Nanobody variants against a putative small secreted protein from Bacillaceae

The starting design is a nanobody that rests its CDR2, its CDR3 and some framework residues on the strands of the target, a putative small secreted protein from Bacillaceae, and reaches an adjoining loop and helix.

Target sequence: MSWRKFFIGVGVGFAAAYILNASLDKKMISSEKALALAKNAFKQSGPIVGSWIQTNPEKYEKDHFVYDVYKGGISRETEQYEFIIDAYTGKILETRKL

Starting nanobody: EVQLVESGGGLVQPGGSLTLSCAASGSTFSSYNMAWYRQAPGKKRELVAGIRKNGNQAYMDSVKGRFTISRDNAKNSVYLQMNSLRAEDTAVYYCTAITSDSFFPSGSGYWGQGTLVTVSS

Structure prediction before any mutation:
């Protein structure tokens, strides 16, 4: 196997990750992707029977910082949760059991 | 105080469509977040769709793409367009007016009497 093929593969992977990272610095994730990320996080502690998310982001202030966020919810059989998820990073900023 | 009256329910075949309406009277409609909930027999009420006073919408996962919520502040009304109806959509549908940022009520808000939707072949 040639050394050139190895470098090409590594270089393409690095460049693709860098380009994607730079593009994502200025782009919001979709509400659908944000909900999928939230569902995956909540599934770690049990099954989900329902979920929802708002379609458009909104401003949310926490600890003197302003975020663009989606608000949504997760239902289990006996429990309901609301979450606030960062519209750029997909990180859950808040969780509230109802 | 707000009074809410739902209409538009009925019997429909699977794959069919219905439009539910909710007329509000009383206090300033534009200051409320509005939602549709539904309750099937023996089940708890569940959020179907919500629309904030700023127009931002939310949908439960199983209805997204089939149902559309809208509001008309000039007519003090909120609507639920329901397409591609399924048997599991059979329920009493309630209109709600909520002052909090939550679409999941914590026991507060105003509720209508409900309108029955039956999806049956």
């Amino acid at each position: 196997m040639s050394w050139r093929k190895f470098f090409i593969g590594v270089g393409v992977g690095f460049a693709a990750a860098y380009i994607l990272n730079a593009s994502l610095d200025k782009k919001m994730i979709s509400s659908e992707k944000a909900l999928a990320l939230a569902k995956n996080a909540f599934k770690q502690s049990g099954p989900i029977v329902g979920s929802w998310i708002q379609t458009n982001p909104e401003k949310y202030e926490k600890d003197h910082f302003v975020y663009d966020v989606y608000k949504g919810g997760i239902s289990r059989e006996t429990e309901q949760y609301e979450f606030i998820i960062d519209a750029y990073t997909g990180k859950i900023l808040e969780t509230r059991k109802l | 105080e707000v009074q809410l009256v739902e209409s538009g329910g009925g019997l429909v075949q699977p794959g069919g469509s219905l439009t539910l309406s909710c007329a509000a009277s009383g206090s300033t409609f534009s200051s409320y977040n509005m939602a549709w909930y539904r309750q099937a027999p023996g089940k708890k009420r569940e959020l179907v769709a919500g629309i904030r006073k700023n127009g931002n919408q939310a949908y439960m996962d199983s209805v997204k793409g089939r149902f559309t919520i809208s509001r008309d502040n000039a007519k003090n009304s909120v609507y639920l367009q329901m397409n591609s109806l399924r048997a599991e959509d059979t329920a009493v549908y309630y209109c709600t007016a909520i002052t909090s940022d939550s679409f999941f009520p914590s026991g507060s808000g105003y509720w209508g009497q409900g309108t029955l939707v039956t999806v049956s072949s």

Numbering is sequential along each chain and follows no antibody scheme. The binder's Leu47, Ala58, Phe103 and Phe104 gather around target Trp52, while CDR2 runs alongside target Gln54, Thr55 and Asn56. Binder Arg52, Asp61, Lys64 and Asp101 form salt bridges with target Glu58, Lys39, Glu32 and Lys71, respectively. All structures and effects on binding described here come from computation, with no measurement behind them. Each mutant is built on and compared with the parent, the best design up to that point.

1. Alanine 58 to leucine is paired with phenylalanine 104 to valine. The alanine lies against target Trp52 and Gln54, and the phenylalanine against target Trp52, Gln80, Glu82 and Leu98. The mutant is about level by the score, so the parent stays. Leucine adds target Ile53, while valine keeps only Trp52 and Leu98. A gain in one loop may offset a loss in the other.

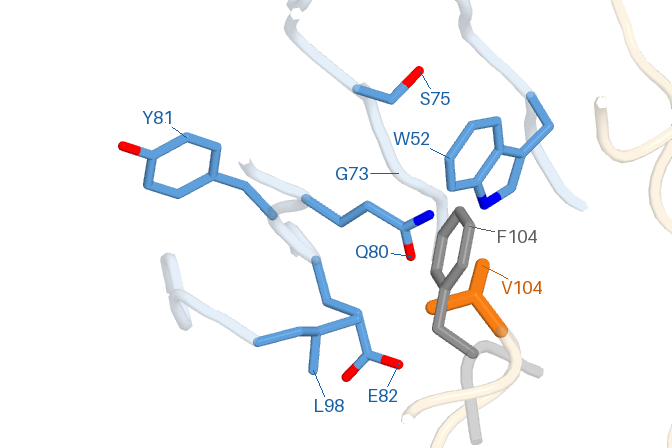
Phenylalanine 104 to valine near target Trp52, Gln80, Glu82 and Leu98, with the old side chain gray, the new one orange and target residues blue. Throughout, dashed lines are the polar contacts of just the one model drawn; the text counts only contacts that most of the models share.

2. Alanine 58 to valine and phenylalanine 103 to arginine alter two neighbours of target Trp52. This is a poorer predicted binder and is set aside. No reliable pose emerges, but a branched side chain may crowd CDR2, or a charge may suit the tryptophan less well than a ring does.

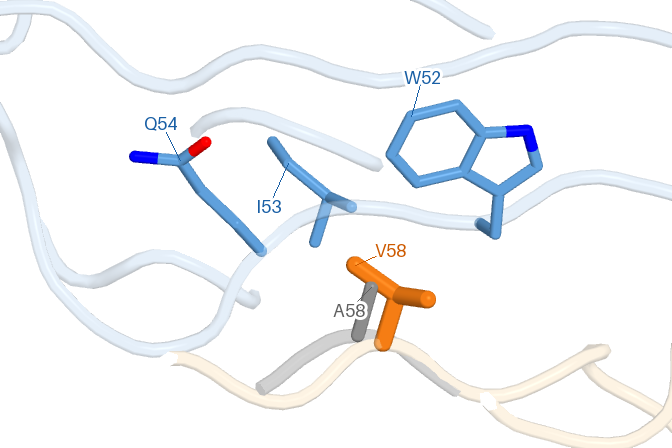
Alanine 58 to valine beside target Trp52, Ile53 and Gln54.

3. Glutamine 57 to proline and tyrosine 59 to valine both fall in CDR2, where the glutamine's backbone hydrogen-bonds to target Thr55 and the tyrosine leans on that same residue. The modelled interface improves, and this mutant becomes the parent. Proline keeps the backbone bonds and adds packing against Thr55, while valine only grazes target Ser51, Trp52 and Ile53. Binder Asp61 and Lys64 gain packing against target Leu35 and Glu32. Proline may hold the backbone in a suitable shape, though neither substitution is tested alone.

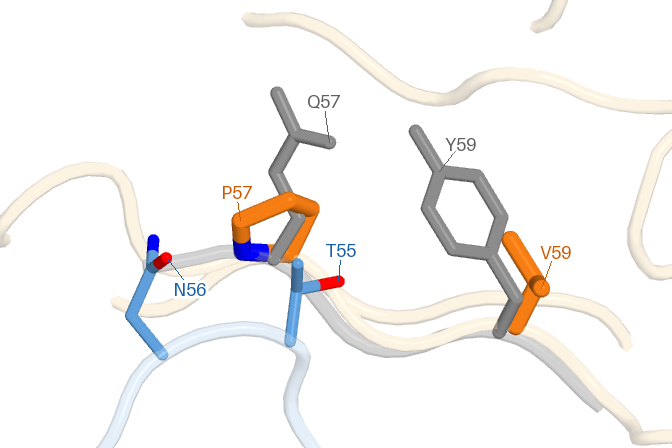
Glutamine 57 to proline and tyrosine 59 to valine, with target Thr55 and Asn56.

4. Asparagine 56 to leucine comes with aspartate 101 to lysine. The asparagine sits against target Gln54 and Asn56 and hydrogen-bonds to the latter; the aspartate, in this parent, just brushes target Arg96. The mutant is far inferior by the score and cannot be placed with confidence. Leucine's side chain cannot form hydrogen bonds, and lysine may be repelled by the arginine, so either could be responsible.

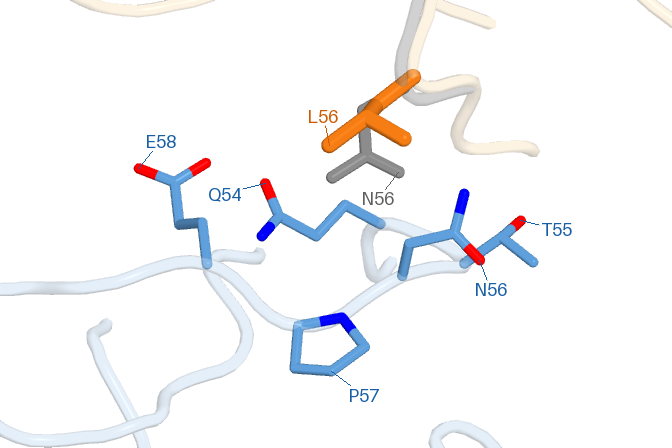
Asparagine 56 to leucine, overlaid on the parent's pose, along target Gln54 to Glu58.

5. Asparagine 56 to leucine now accompanies phenylalanine 103 to tyrosine, changing contacts with target Asn56 and Trp52, respectively. The result is a much poorer predicted binder, without a dependable pose. The leucine shared with the previous mutant is a suspect, but the tyrosine's added hydroxyl may also fit badly.

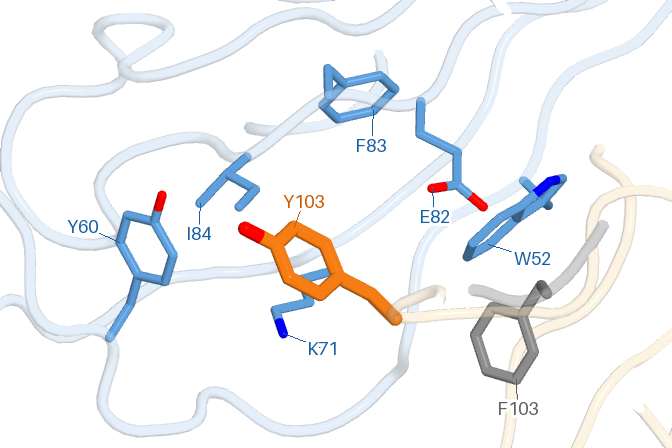
Phenylalanine 103 to tyrosine, overlaid on the parent's pose, near target Trp52, Lys71 and Glu82.

6. Phenylalanine 103 to glycine removes a CDR3 ring that rests on target Trp52. The modelled interface deteriorates sharply, and the binder's placement becomes uncertain. Because the substitution stands alone, it suggests that this parent relies on the ring to cover the tryptophan or to keep the loop in shape.

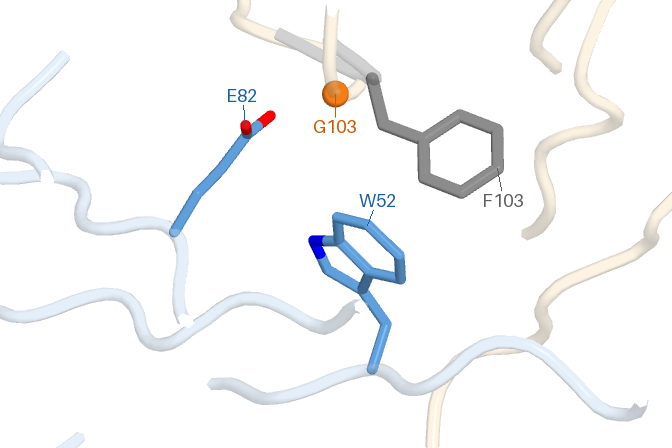
Phenylalanine 103 to glycine, with target Trp52 and Glu82.

7. Alanine 58 to arginine replaces the methyl group tucked against target Trp52 and Gln54. By the score, the mutant is far inferior. No trustworthy pose is found. A long, charged side chain probably lacks room or a compensating partner here, whereas uncharged leucine is tolerated in the first mutant.

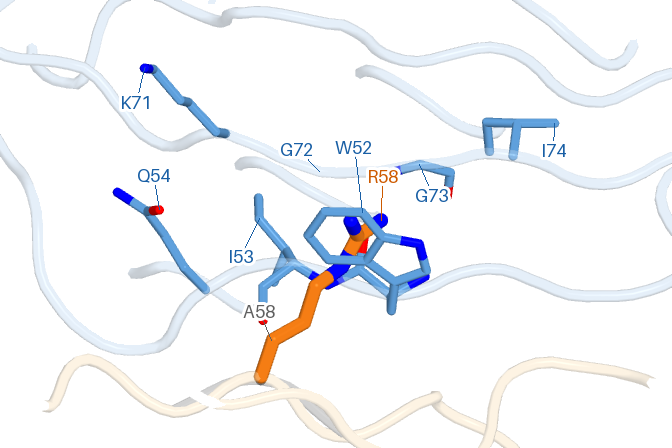
Alanine 58 to arginine, overlaid on the parent's pose, near target Trp52, Gln54 and Lys71.

8. Asparagine 56 to threonine and phenylalanine 103 to isoleucine change the residue bonded to target Asn56 and a ring on target Trp52. Together they give a much poorer predicted binder whose position is unresolved. Threonine may be too short to reproduce the hydrogen bonds, and isoleucine offers no flat aromatic face.

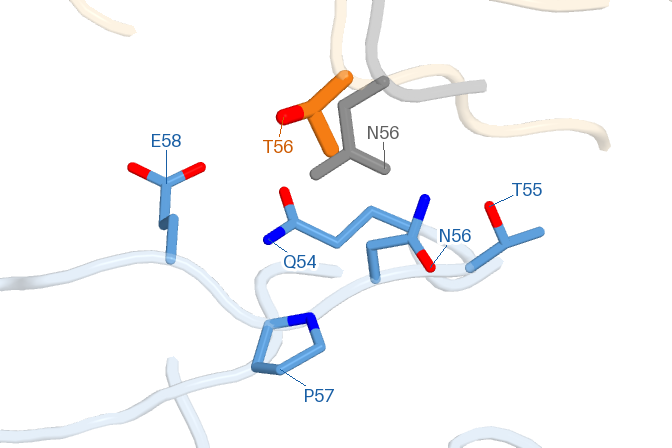
Asparagine 56 to threonine along target Gln54 to Glu58.

9. Phenylalanine 103 to tryptophan enlarges the ring that meets target Trp52. The modelled interface is about as good as before, and the parent is kept. The new ring retains Trp52 and reaches target Gln54, and its backbone hydrogen-bonds to target Glu82. Tryptophan seems to do the same job as phenylalanine, with no net benefit from the extra contacts.

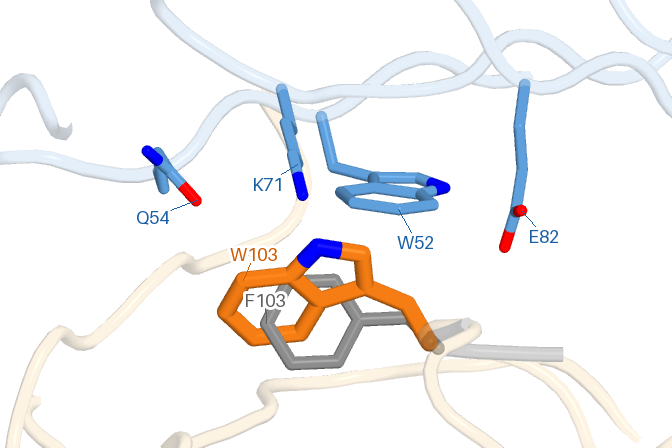
Phenylalanine 103 to tryptophan among target Trp52, Gln54, Lys71 and Glu82.

10. Asparagine 56 to glutamine lengthens the side chain bonded to target Asn56, while phenylalanine 104 to asparagine replaces a ring touching target Trp52, Gly73, Gln80, Glu82 and Leu98. This mutant is markedly inferior by the score and has no convincing pose. The longer amide may overshoot its partner, and a small polar residue is unlikely to fill the ring's place.

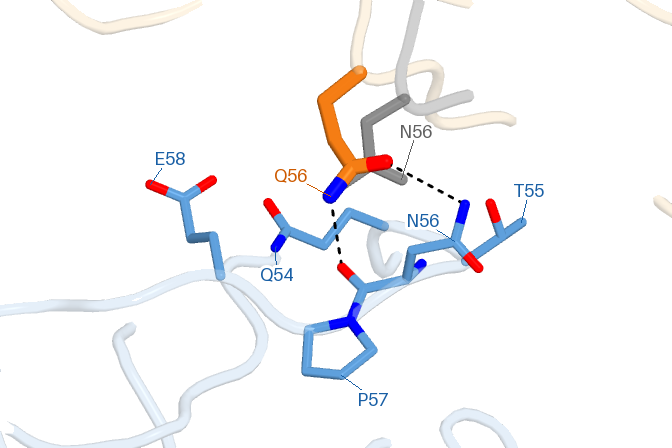
Asparagine 56 to glutamine along target Gln54 to Glu58.

11. Asparagine 56 to tyrosine and serine 102 to tyrosine put rings where small side chains hydrogen-bond to target Asn56 and Glu82, respectively. The modelled interface deteriorates severely. With no reliable structure to inspect, crowding and lost hydrogen bonds are plausible causes at either site.

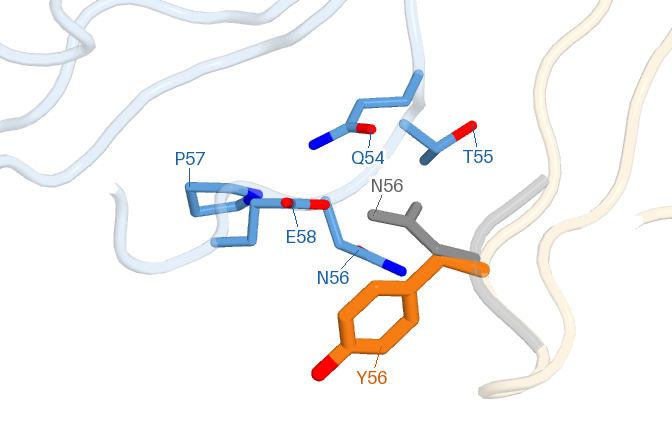
Asparagine 56 to tyrosine, overlaid on the parent's pose, along target Gln54 to Glu58.

12. Proline 57 to tyrosine is combined with phenylalanine 103 to methionine; the old residues touch target Thr55 and Trp52, respectively. The pair makes a poorer predicted binder, so the third mutant remains the parent. Tyrosine preserves the backbone bonds and packing at Thr55, but methionine lies against target Glu82 instead of Trp52. The cost may come from that lost aromatic contact or from giving up proline's rigidity.

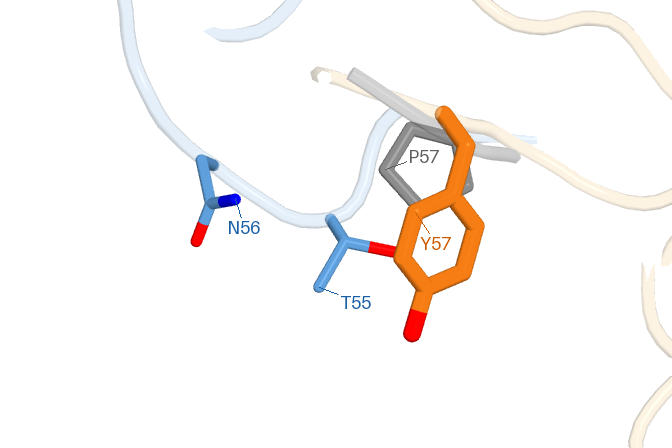
Proline 57 to tyrosine beside target Thr55 and Asn56.

13. Valine 59 to tyrosine restores the starting residue, and proline 105 to leucine alters CDR3. The valine only skims target Ser51, Trp52 and Ile53, and the proline has no lasting target contact. The mutant is superior by the score, and both substitutions carry forward. Tyrosine touches the target only lightly and leucine makes no consistent contact, so their own contacts do not explain the result. Elsewhere, binder Asp61 and Lys64 gain hydrogen bonds to target Ser51 and Ser31, and Asp61 leaves target Leu35, which may reflect a small shift in seating.

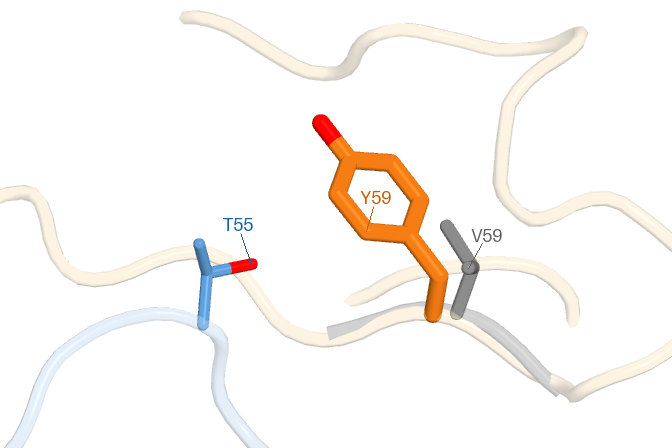
Valine 59 to tyrosine beside target Thr55.

14. Phenylalanine 103 to glycine is made in this parent, where the ring lies on target Trp52 and the backbone bonds to target Glu82. It yields a better predicted binder, which becomes the parent. Glycine hardly meets the target, but binder Leu105 now lies against Trp52, Phe104 reaches target Lys71, and both bond through their backbones to Glu82. Binder Asn54 and Tyr59 gain hydrogen bonds to target Glu58 and Ile53, while binder Asp61 and Ser102 lose theirs to Ser51 and Glu82. Glycine probably lets CDR3 rearrange so that leucine takes over at the tryptophan. That would explain the contrast with the sixth mutant, which has proline at 105, although the two also differ at 59.

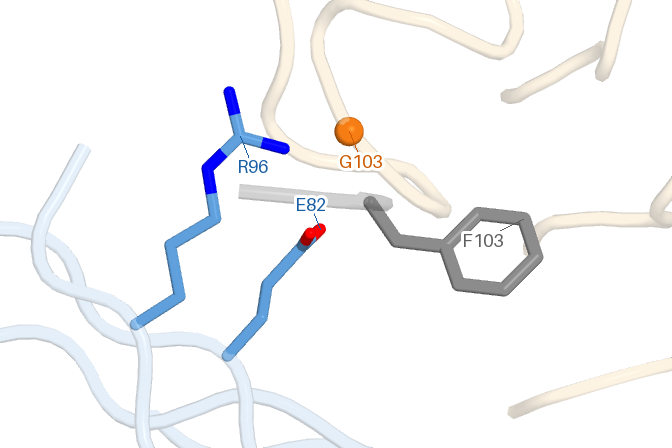
Phenylalanine 103 to glycine near target Glu82 and Arg96, with the old binder overlaid on the new pose.

15. Leucine 105 to tyrosine changes the residue that now covers target Trp52 and bonds through its backbone to target Glu82. The modelled interface deteriorates greatly. Tyrosine keeps Trp52 and spreads across target Gly73, Ile74, Ser75, Gln80 and Leu98, but the backbone bond disappears. Binder Phe104 loses its packing against target Lys71 and Glu82, and binder Asn54 its bond to Glu58, although Ser102 gains bonds to target Glu82 and Arg96. The larger ring apparently pulls the loop out of its favored arrangement.

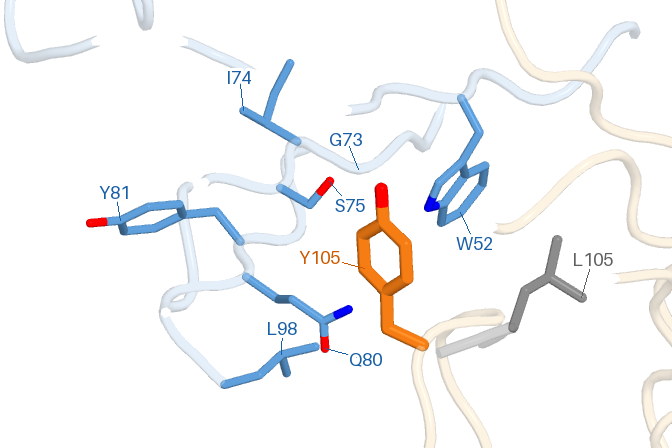
Leucine 105 to tyrosine near target Trp52, Ile74, Gln80 and Leu98, with the old binder overlaid on the new pose.

16. Proline 57 to histidine and phenylalanine 104 to threonine replace the residue on target Thr55 and the ring among target Trp52, Lys71, Glu82 and Ile84. A far poorer predicted binder results, with no credible pose. Threonine is probably too small to span that patch, and histidine may loosen CDR2.

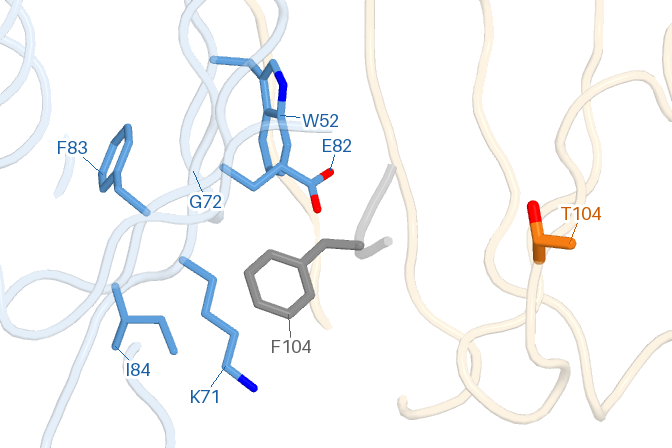
Phenylalanine 104 to threonine, overlaid on the parent's pose, among target Trp52, Lys71, Glu82 and Ile84.

17. Serine 102 to tryptophan joins phenylalanine 104 to asparagine. The serine lightly brushes target Arg96 and Leu98, while the ring spans target Trp52, Lys71, Glu82 and Ile84. The mutant is far inferior by the score, and the parent stands. Tryptophan settles against Glu82, Ile84 and Arg96, asparagine touches only Glu82 and Leu98, and binder Ser106 loses its packing against Glu82. The new contacts apparently cannot replace a ring on Trp52.

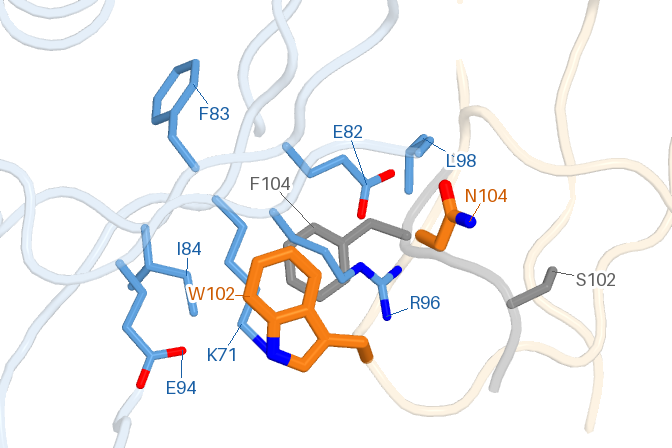
Phenylalanine 104 to asparagine and serine 102 to tryptophan near target Glu82, Ile84, Arg96 and Leu98.

The best design overall is mutant 14, a far better predicted binder than the start, with a confidently modelled interface. Its net substitutions are glutamine 57 to proline, phenylalanine 103 to glycine and proline 105 to leucine.

Final nanobody: EVQLVESGGGLVQPGGSLTLSCAASGSTFSSYNMAWYRQAPGKKRELVAGIRKNGNPAYMDSVKGRFTISRDNAKNSVYLQMNSLRAEDTAVYYCTAITSDSGFLSGSGYWGQGTLVTVSS

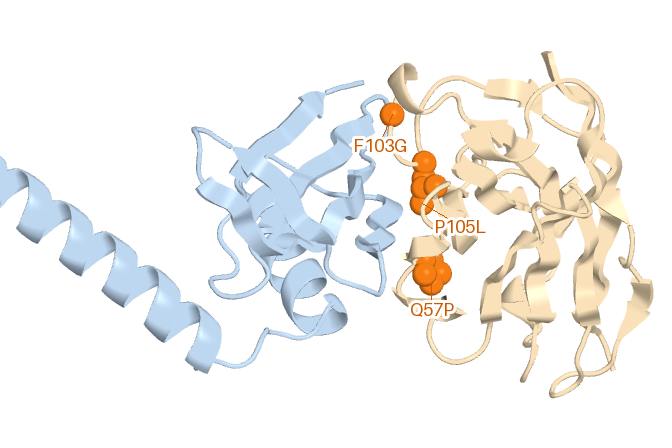
The whole final complex, with the target pale blue, the binder pale orange and side chains that differ from the start as orange spheres.

The predictions favor a binder that surrounds target Trp52 with nonpolar side chains, here Leu47, Ala58, Phe104 and Leu105. In CDR3 they favor a ring at 104 and leucine over tyrosine at 105, with the backbone of residues 104 to 106 hydrogen-bonded to target Glu82. Position 103 depends on its surroundings: phenylalanine or tryptophan suits a binder with Val59 and Pro105, whereas glycine is preferred to phenylalanine alongside Tyr59 and Leu105.

In CDR2, the favored design pairs the backbones of Pro57 and Tyr59 with target Thr55 and Ile53. It also keeps asparagine at 56, where every replacement fares much worse, though always with a second substitution. Around this core, binder Arg52, Asp61 and Lys64 complement the charges of target Glu58, Lys39 and Glu32. The predictions argue against arginine at 58 and, from paired substitutions only, against small polar residues at 104. They also discourage adding bulk to CDR3 merely to touch more of the target.